Biochemist: A tyrosine on one of the target's strands sits in the middle of this site. What are the two proteins?

Structural biologist: The target is a DUF4288 domain-containing protein from an unclassified Lysobacter, possibly just one domain of it, and its partner is a three-helix minibinder. None of these binders has been made or assayed, so every structure and outcome is a prediction.

Biochemist: I have the target as: MNWYGASVFLESVHSNQERKEVDALWEEVIFLVRAHSEEDAAAIAREMAKEKEVAYKNAAGGMSEWRVSSVSRVVEIDGEDIGVGTEVFSRFLRRSEVESLRTSFED

And the starting binder as: SDLEKRAARIARIIFLQNEAARDDDDDLSDEERLAIMVEQIKSAMPNFSPSLQSLAISIAAELLKLASQ

In silico complex, binder last:
Amino acid sequence: MNWYGASVFLESVHSNQERKEVDALWEEVIFLVRAHSEEDAAAIAREMAKEKEVAYKNAAGGMSEWRVSSVSRVVEIDGEDIGVGTEVFSRFLRRSEVESLRTSFED
Amino acid sequence: SDLEKRAARIARIIFLQNEAARDDDDDLSDEERLAIMVEQIKSAMPNFSPSLQSLAISIAAELLKLASQ
């Protein structure tokens, strides 16, 4: 078994479609996973992410849901020990993707 | 605790979604916005204790206060 860093997306889905689907939020969660392969790590990460799903009644009388969407990337972590300085996840991004991340919804 | 982290996450999710859905022509006061979020938080946490629901509500109120600065 090896250590993996697995990235999972959750998307928000709004049943009433009042407007603002263009403003729907997503969440990326990176899990540390012990697994037999990348495929196994992805399945475990998806199951972990299901515990983060949320549903509530929205103001328009419908439901708003945060649902697991996809496992976007799994990276095998070198070595048996996790410690200070261990690289647990990485991905390459295009310039436009980096520029989009500089605009934070959480500020 | 794990349950407190879940309550905080629910509060943050609901706050962020309401902020993203804000209409420029919207004339809701902060008090009205909080009342909406309280109902949403309660519906998201039907199996949580009243104290955990109150924690989520207090976090959402603080986030709203910070956003209005």

What does valine in place of the binder's Ile59 do? That isoleucine, in helix 3, has no steady target contact.

Structural biologist: It is predicted to be very damaging, and the binder can no longer be placed reliably. The contacts don't explain this, though a smaller side chain might loosen the binder's own fold.

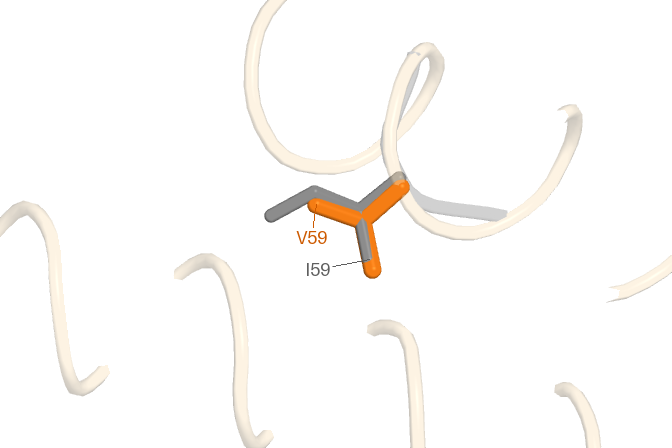
Valine in place of Ile59, laid onto the earlier pose with no target residue near enough to draw; close-ups show old side chains gray, new ones orange and target residues blue. Each close-up shows one of several predicted models, with close polar atoms joined by dashes; the text counts only contacts that most of the models share.

Biochemist: How about lysine in place of Arg6 with aspartate in place of Gln17, both in helix 1? Arg6 forms a salt bridge with the target's Glu51, and Gln17 rests against its His14.

Structural biologist: The pair is predicted to stabilize the complex greatly, giving us a new working design. Lys6 only grazes Glu51, but Asp17 lies against the target's Tyr56 and Trp66, hydrogen-bonds to Tyr56, and makes a backbone hydrogen bond with its Arg19. That network is a plausible cause, although this trial cannot separate the replacements.

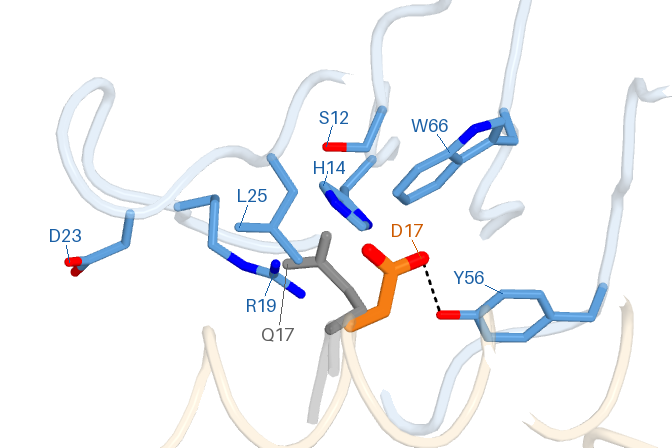
Aspartate in place of Gln17, with target residues including His14, Arg19, Tyr56 and Trp66.

Biochemist: The binder's Ile14 leans on the target's Tyr56. What happens with methionine in place of Ile14?

Structural biologist: It is predicted to destabilize the complex severely, leaving no dependable pose. Both residues are hydrophobic, so the ring may need isoleucine's compact, branched shape.

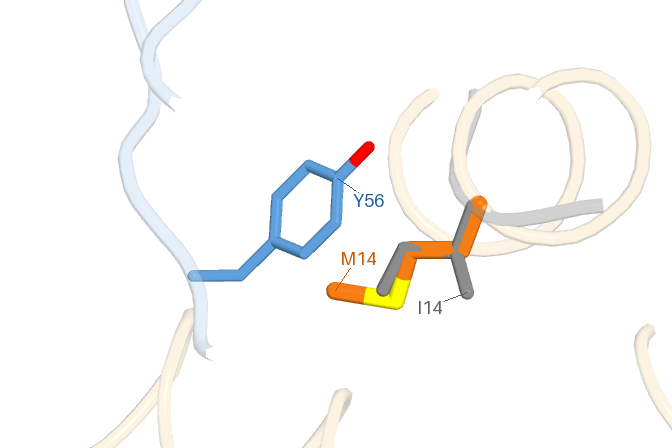
Methionine in place of Ile14, beside the target's Tyr56.

Biochemist: And arginine in place of Ile13, which touches the target's Val54 and Trp66?

Structural biologist: That is predicted to be damaging. Arg13 keeps Trp66 and bonds to the target's Glu27 and Lys52 backbone, while the binder's Asp17 gains a hydrogen bond to target Ser12. However, the Val54 contact goes, as does the bond from the binder's Arg9 to Lys52. The new polar links apparently don't repay those losses.

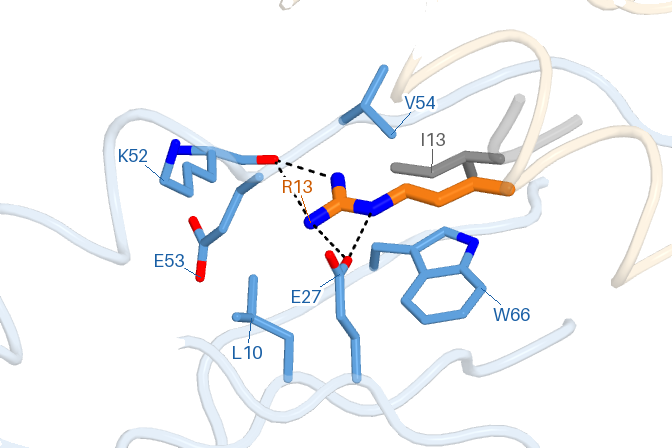
Arginine in place of Ile13, with target residues including Glu27, Lys52, Val54 and Trp66.

Biochemist: Take proline in place of Ile10, lysine in place of Arg12 and valine in place of Ile13. Both isoleucines meet the target's Val54, Ile13 also meets its Trp66, and Arg12 brushes its Glu27.

Structural biologist: Together they are predicted to be highly damaging, and no trustworthy pose emerges. Proline could disrupt helix 1 and valine offers less hydrophobic surface, but the blame can't be divided.

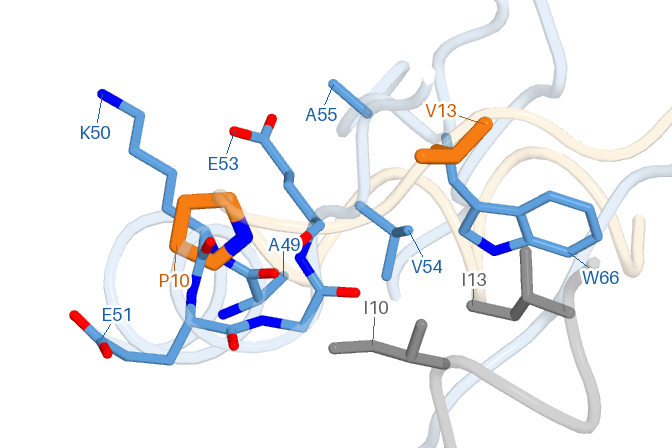
Valine in place of Ile13 and proline in place of Ile10, laid onto the earlier pose near the target's Lys52, Val54 and Trp66.

Biochemist: What about glycine in place of Ser51, a helix 3 residue with no lasting target contact?

Structural biologist: It is predicted to be advantageous and joins the working design. Gly51 makes no steady contact either, but the binder's Asp17 gains a salt bridge with the target's Arg19. Any effect is presumably indirect.

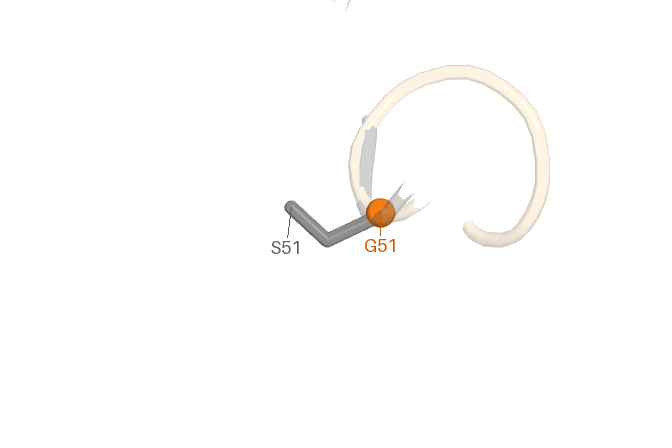
Glycine in place of Ser51, with no target residue near enough to draw.

Biochemist: Suppose we have arginine in place of Lys5, leucine in place of Ile36 and valine in place of Ile41. None of the originals, in helices 1 and 2, steadily touches the target.

Structural biologist: The set is predicted to destabilize the complex. The new residues make no steady target contact either, so the interface offers no explanation.

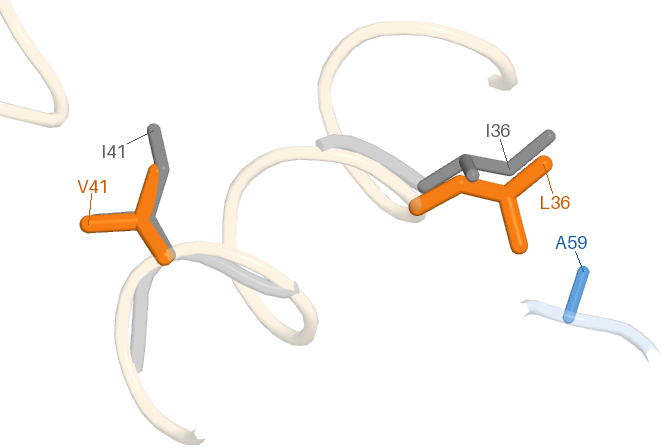
Leucine in place of Ile36 and valine in place of Ile41, with the target's Ala59.

Biochemist: And glycine in place of the binder's loop residue Asp23, leucine in place of Ile36, and arginine in place of Lys65 in helix 3? These also lack steady target contacts.

Structural biologist: This combination is predicted to stabilize the complex, and all three enter the working design. None engages the target consistently, but the binder's Ala44 now settles against target Tyr56, perhaps through a small adjustment of helix 2. Leu36 appears in the previous trial too, so its own effect is unresolved.

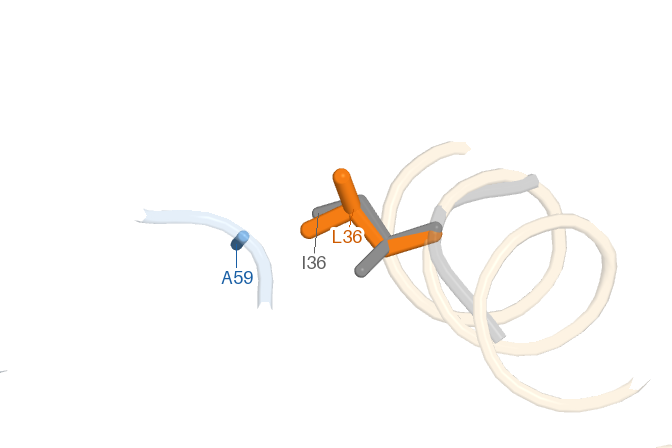
Leucine in place of Ile36, with the target's Ala59.

Biochemist: The binder's Asp17 now touches the target's His14, hydrogen-bonds to its Tyr56 and Trp66, and keeps the backbone bond with its Arg19. What does proline in place of Asp17 do?

Structural biologist: It is predicted to be severely damaging, and the binder's position becomes uncertain. Proline lacks both the carboxylate and a backbone amide hydrogen, so it probably dismantles the network and distorts the helix.

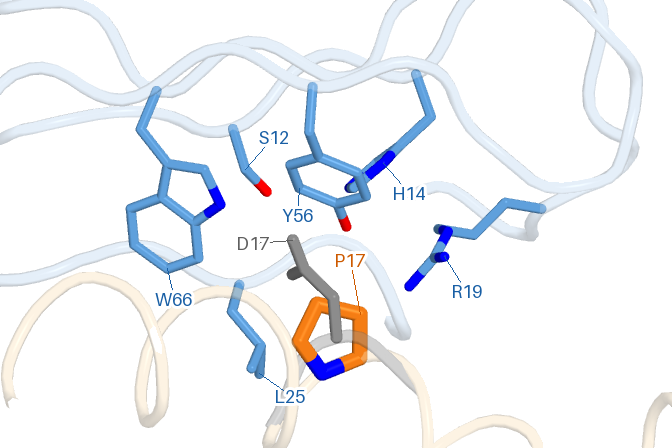
Proline in place of Asp17, laid onto the earlier pose near the target's His14, Arg19, Tyr56 and Trp66.

Biochemist: Consider tyrosine in place of Ile10, glutamate in place of Ala21 and tryptophan in place of Gln40. On the target, Ile10 meets Val54, Ala21 skims Arg19, and Gln40, from helix 2, lies against Tyr56.

Structural biologist: They are predicted to destabilize the complex greatly, with no convincing pose. All three add bulk, so crowding is plausible, though no single culprit can be named.

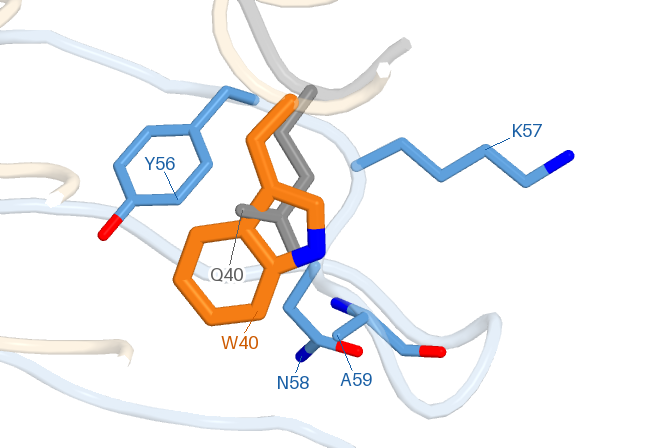
Tryptophan in place of Gln40, with the target's Tyr56, Lys57, Asn58 and Ala59.

Biochemist: What of leucine in place of Ala8, glutamate in place of Gln40 and phenylalanine in place of Ser43? Ala8 has no steady partner, Gln40 touches the target's Tyr56, and Ser43 hydrogen-bonds to its Lys57 backbone.

Structural biologist: That trial is predicted to be very damaging. Glu40 keeps Tyr56 and, along with the binder's Leu36, reaches target Ala59, but Phe43 touches Lys57 without the hydrogen bond. The binder's Ala44 also leaves Tyr56, and its Arg12 loses a salt bridge with target Glu106. These losses may outweigh the gains.

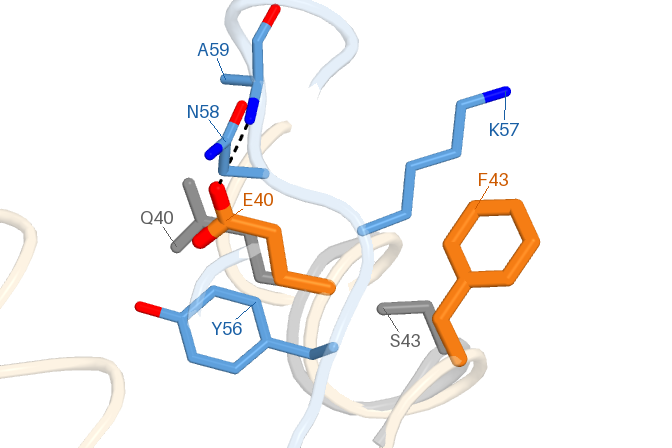
Glutamate in place of Gln40 and phenylalanine in place of Ser43, with the target's Tyr56, Lys57, Asn58 and Ala59.

Biochemist: How does methionine in place of Ala21 fare, given that the alanine only skims the target's Arg19?

Structural biologist: It is predicted to be damaging. Met21 reaches the target's His14, but the binder's Ala44 comes off target Tyr56. The longer side chain may nudge the binder out of its seat.

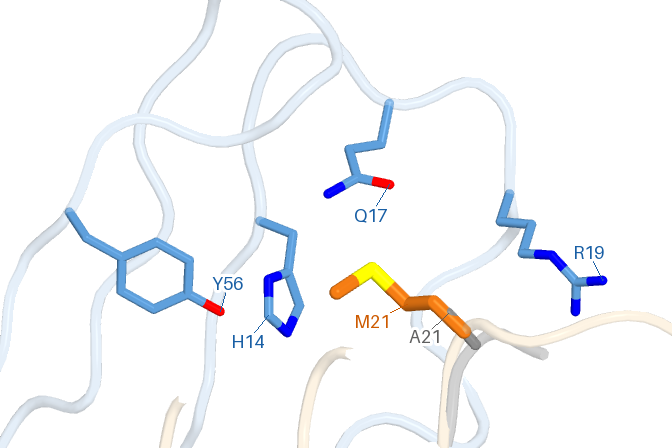
Methionine in place of Ala21, with target residues including His14, Arg19 and Tyr56.

Biochemist: And asparagine in place of Ser43, the residue bonded to the target's Lys57 backbone?

Structural biologist: This is predicted to destabilize the complex. Asn43 keeps the bond and lies against the target's Tyr56 and Lys57, so the contacts give no clear reason. Since phenylalanine is also larger than serine, space here may be limited.

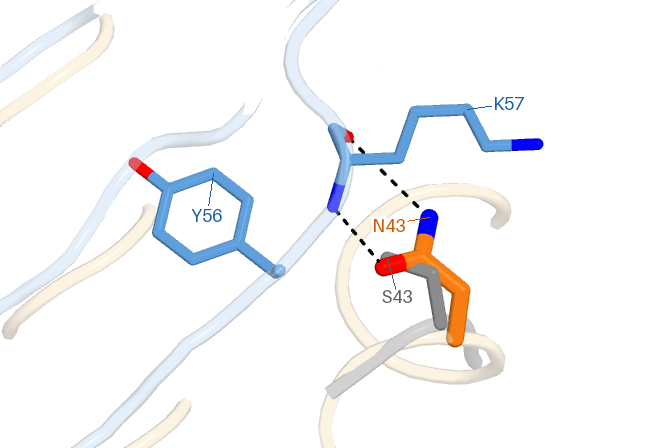
Asparagine in place of Ser43, with the target's Tyr56 and Lys57.

Biochemist: Take aspartate in place of Arg12 with glutamate in place of Asp17. Arg12 pairs with the target's Glu106, and Asp17 has its network around target Tyr56 and Trp66.

Structural biologist: The two are predicted to be highly damaging, and the pose shifts. Asp12 has no steady partner, Glu17 hydrogen-bonds only to the target's His14, and the binder's Ala20 and Ala44 leave target Leu25 and Tyr56. Charge reversal near Glu106 and a carboxylate held too far out could both contribute.

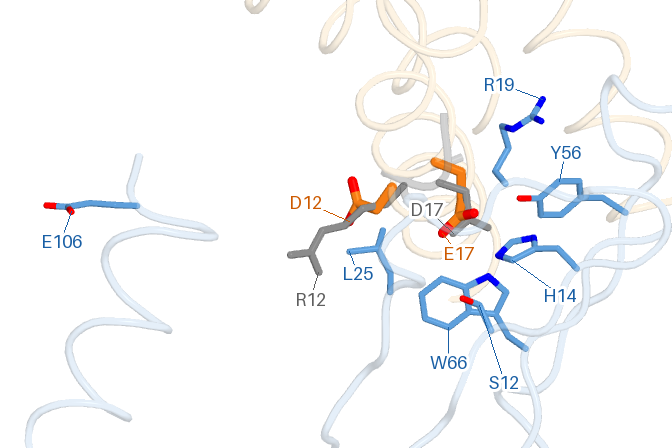
Glutamate in place of Asp17 and aspartate in place of Arg12, with target residues including His14, Tyr56, Trp66 and Glu106.

Biochemist: What about phenylalanine in place of Ala20 and serine in place of Ala44? Those alanines touch the target's Leu25 and Tyr56, respectively.

Structural biologist: They are predicted to destabilize the complex sharply. Phe20 still meets Leu25, but Ser44 only brushes Tyr56 and its neighbors. New contacts form, including a backbone bond from the binder's Met45 to target Ala55, while the binder loses links to target Val54, His14 and Glu106. Extra bulk or polarity may reseat the helices.

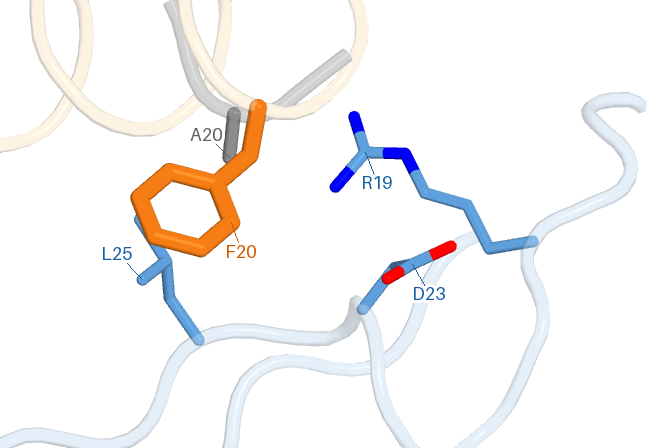
Phenylalanine in place of Ala20, with the target's Arg19, Asp23 and Leu25.

Biochemist: Suppose we have glutamate in place of Arg12, glutamate in place of Asp24 and isoleucine in place of Ala44. Arg12 pairs with target Glu106, the loop's Asp24 has no steady contact, and Ala44 meets target Tyr56.

Structural biologist: The set is predicted to be very damaging. Glu12 loses the salt bridge, and Glu24 just grazes target Glu18. Ile44 touches the target's Val54 and Tyr56, but the binder's Ile10 leaves Val54 and its Asp17 loses the bond to target Trp66. Repulsion and crowding are both possible causes.

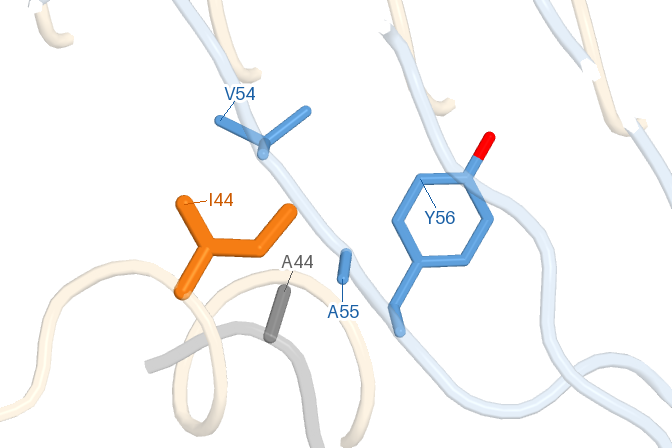
Isoleucine in place of Ala44, with the target's Val54, Ala55 and Tyr56.

Biochemist: What does lysine in place of Gln40 do, where the glutamine rests on the target's Tyr56?

Structural biologist: It is predicted to destabilize the complex severely, with no reliable pose. Tryptophan and glutamate here also belong to poorer designs, so a neutral side chain of moderate size may suit best, though only lysine appears alone.

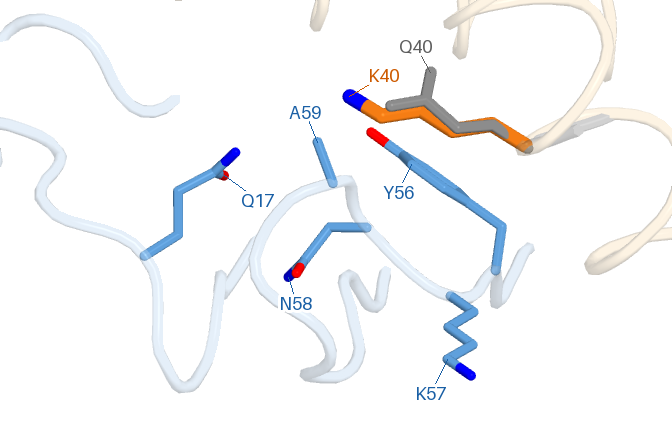
Lysine in place of Gln40, laid onto the earlier pose near the target's Tyr56, Lys57 and Asn58.

Biochemist: And methionine in place of Asp24, the loop residue without a steady target contact?

Structural biologist: That is predicted to be highly damaging. Met24 nestles against the target's Glu18, Arg19 and Val22, but the binder's Ile10 and Ile13 both leave target Val54, and its Asp17 leaves target His14. The new loop contact may pull helix 1 off its hydrophobic footing.

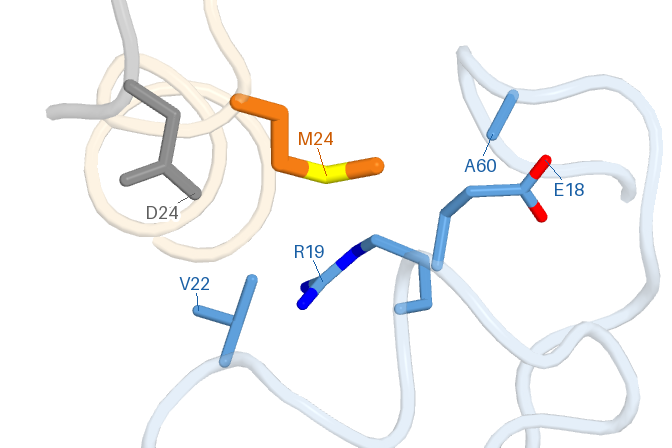
Methionine in place of Asp24, with the old binder laid onto the new pose beside the target's Glu18, Arg19 and Val22.

Biochemist: Which design comes out best overall?

Structural biologist: The working design carrying Lys6, Asp17, Gly23, Leu36, Gly51 and Arg65. Its modelled interface is confident, and it is predicted to be far better than the start.

Its sequence is: SDLEKKAARIARIIFLDNEAARGDDDDLSDEERLALMVEQIKSAMPNFSPGLQSLAISIAAELLRLASQ

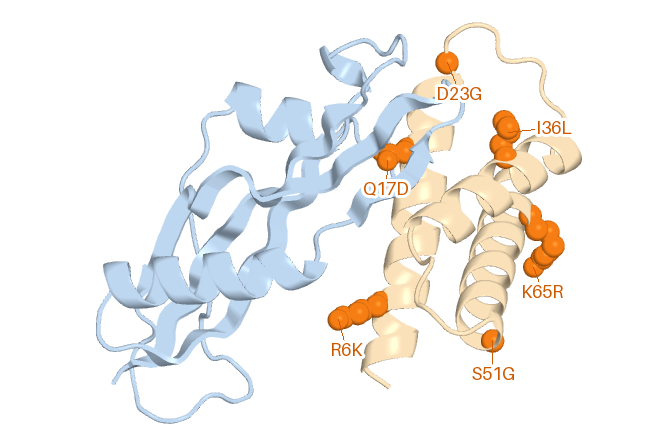
The whole final complex, with the target pale blue, the binder pale orange and side chains that differ from the start as orange spheres.

Biochemist: So what does this target want from a binder?

Structural biologist: The predictions favor branched hydrophobic residues at binder positions 10, 13 and 14, covering the target's Val54, Trp66 and Tyr56, with a short aspartate at 17 hydrogen-bonding to both aromatics. Around them, the binder's Lys6, Arg9 and Arg12 pair with the target's Glu51, Glu27 and Glu106. In helix 2, they favor neutral Gln40 and small Ala44 against target Tyr56, and Ser43 bonded to the target's Lys57 backbone.

They disfavor proline in helix 1, acidic residues at binder position 12, charge at 13 or 40, and added bulk at 20, 21, 43 or 44, although several of these appear only in combinations. Trimming the binder's Ile59 is disfavored too, as are new peripheral contacts that cost the hold on the target's Val54 and Tyr56.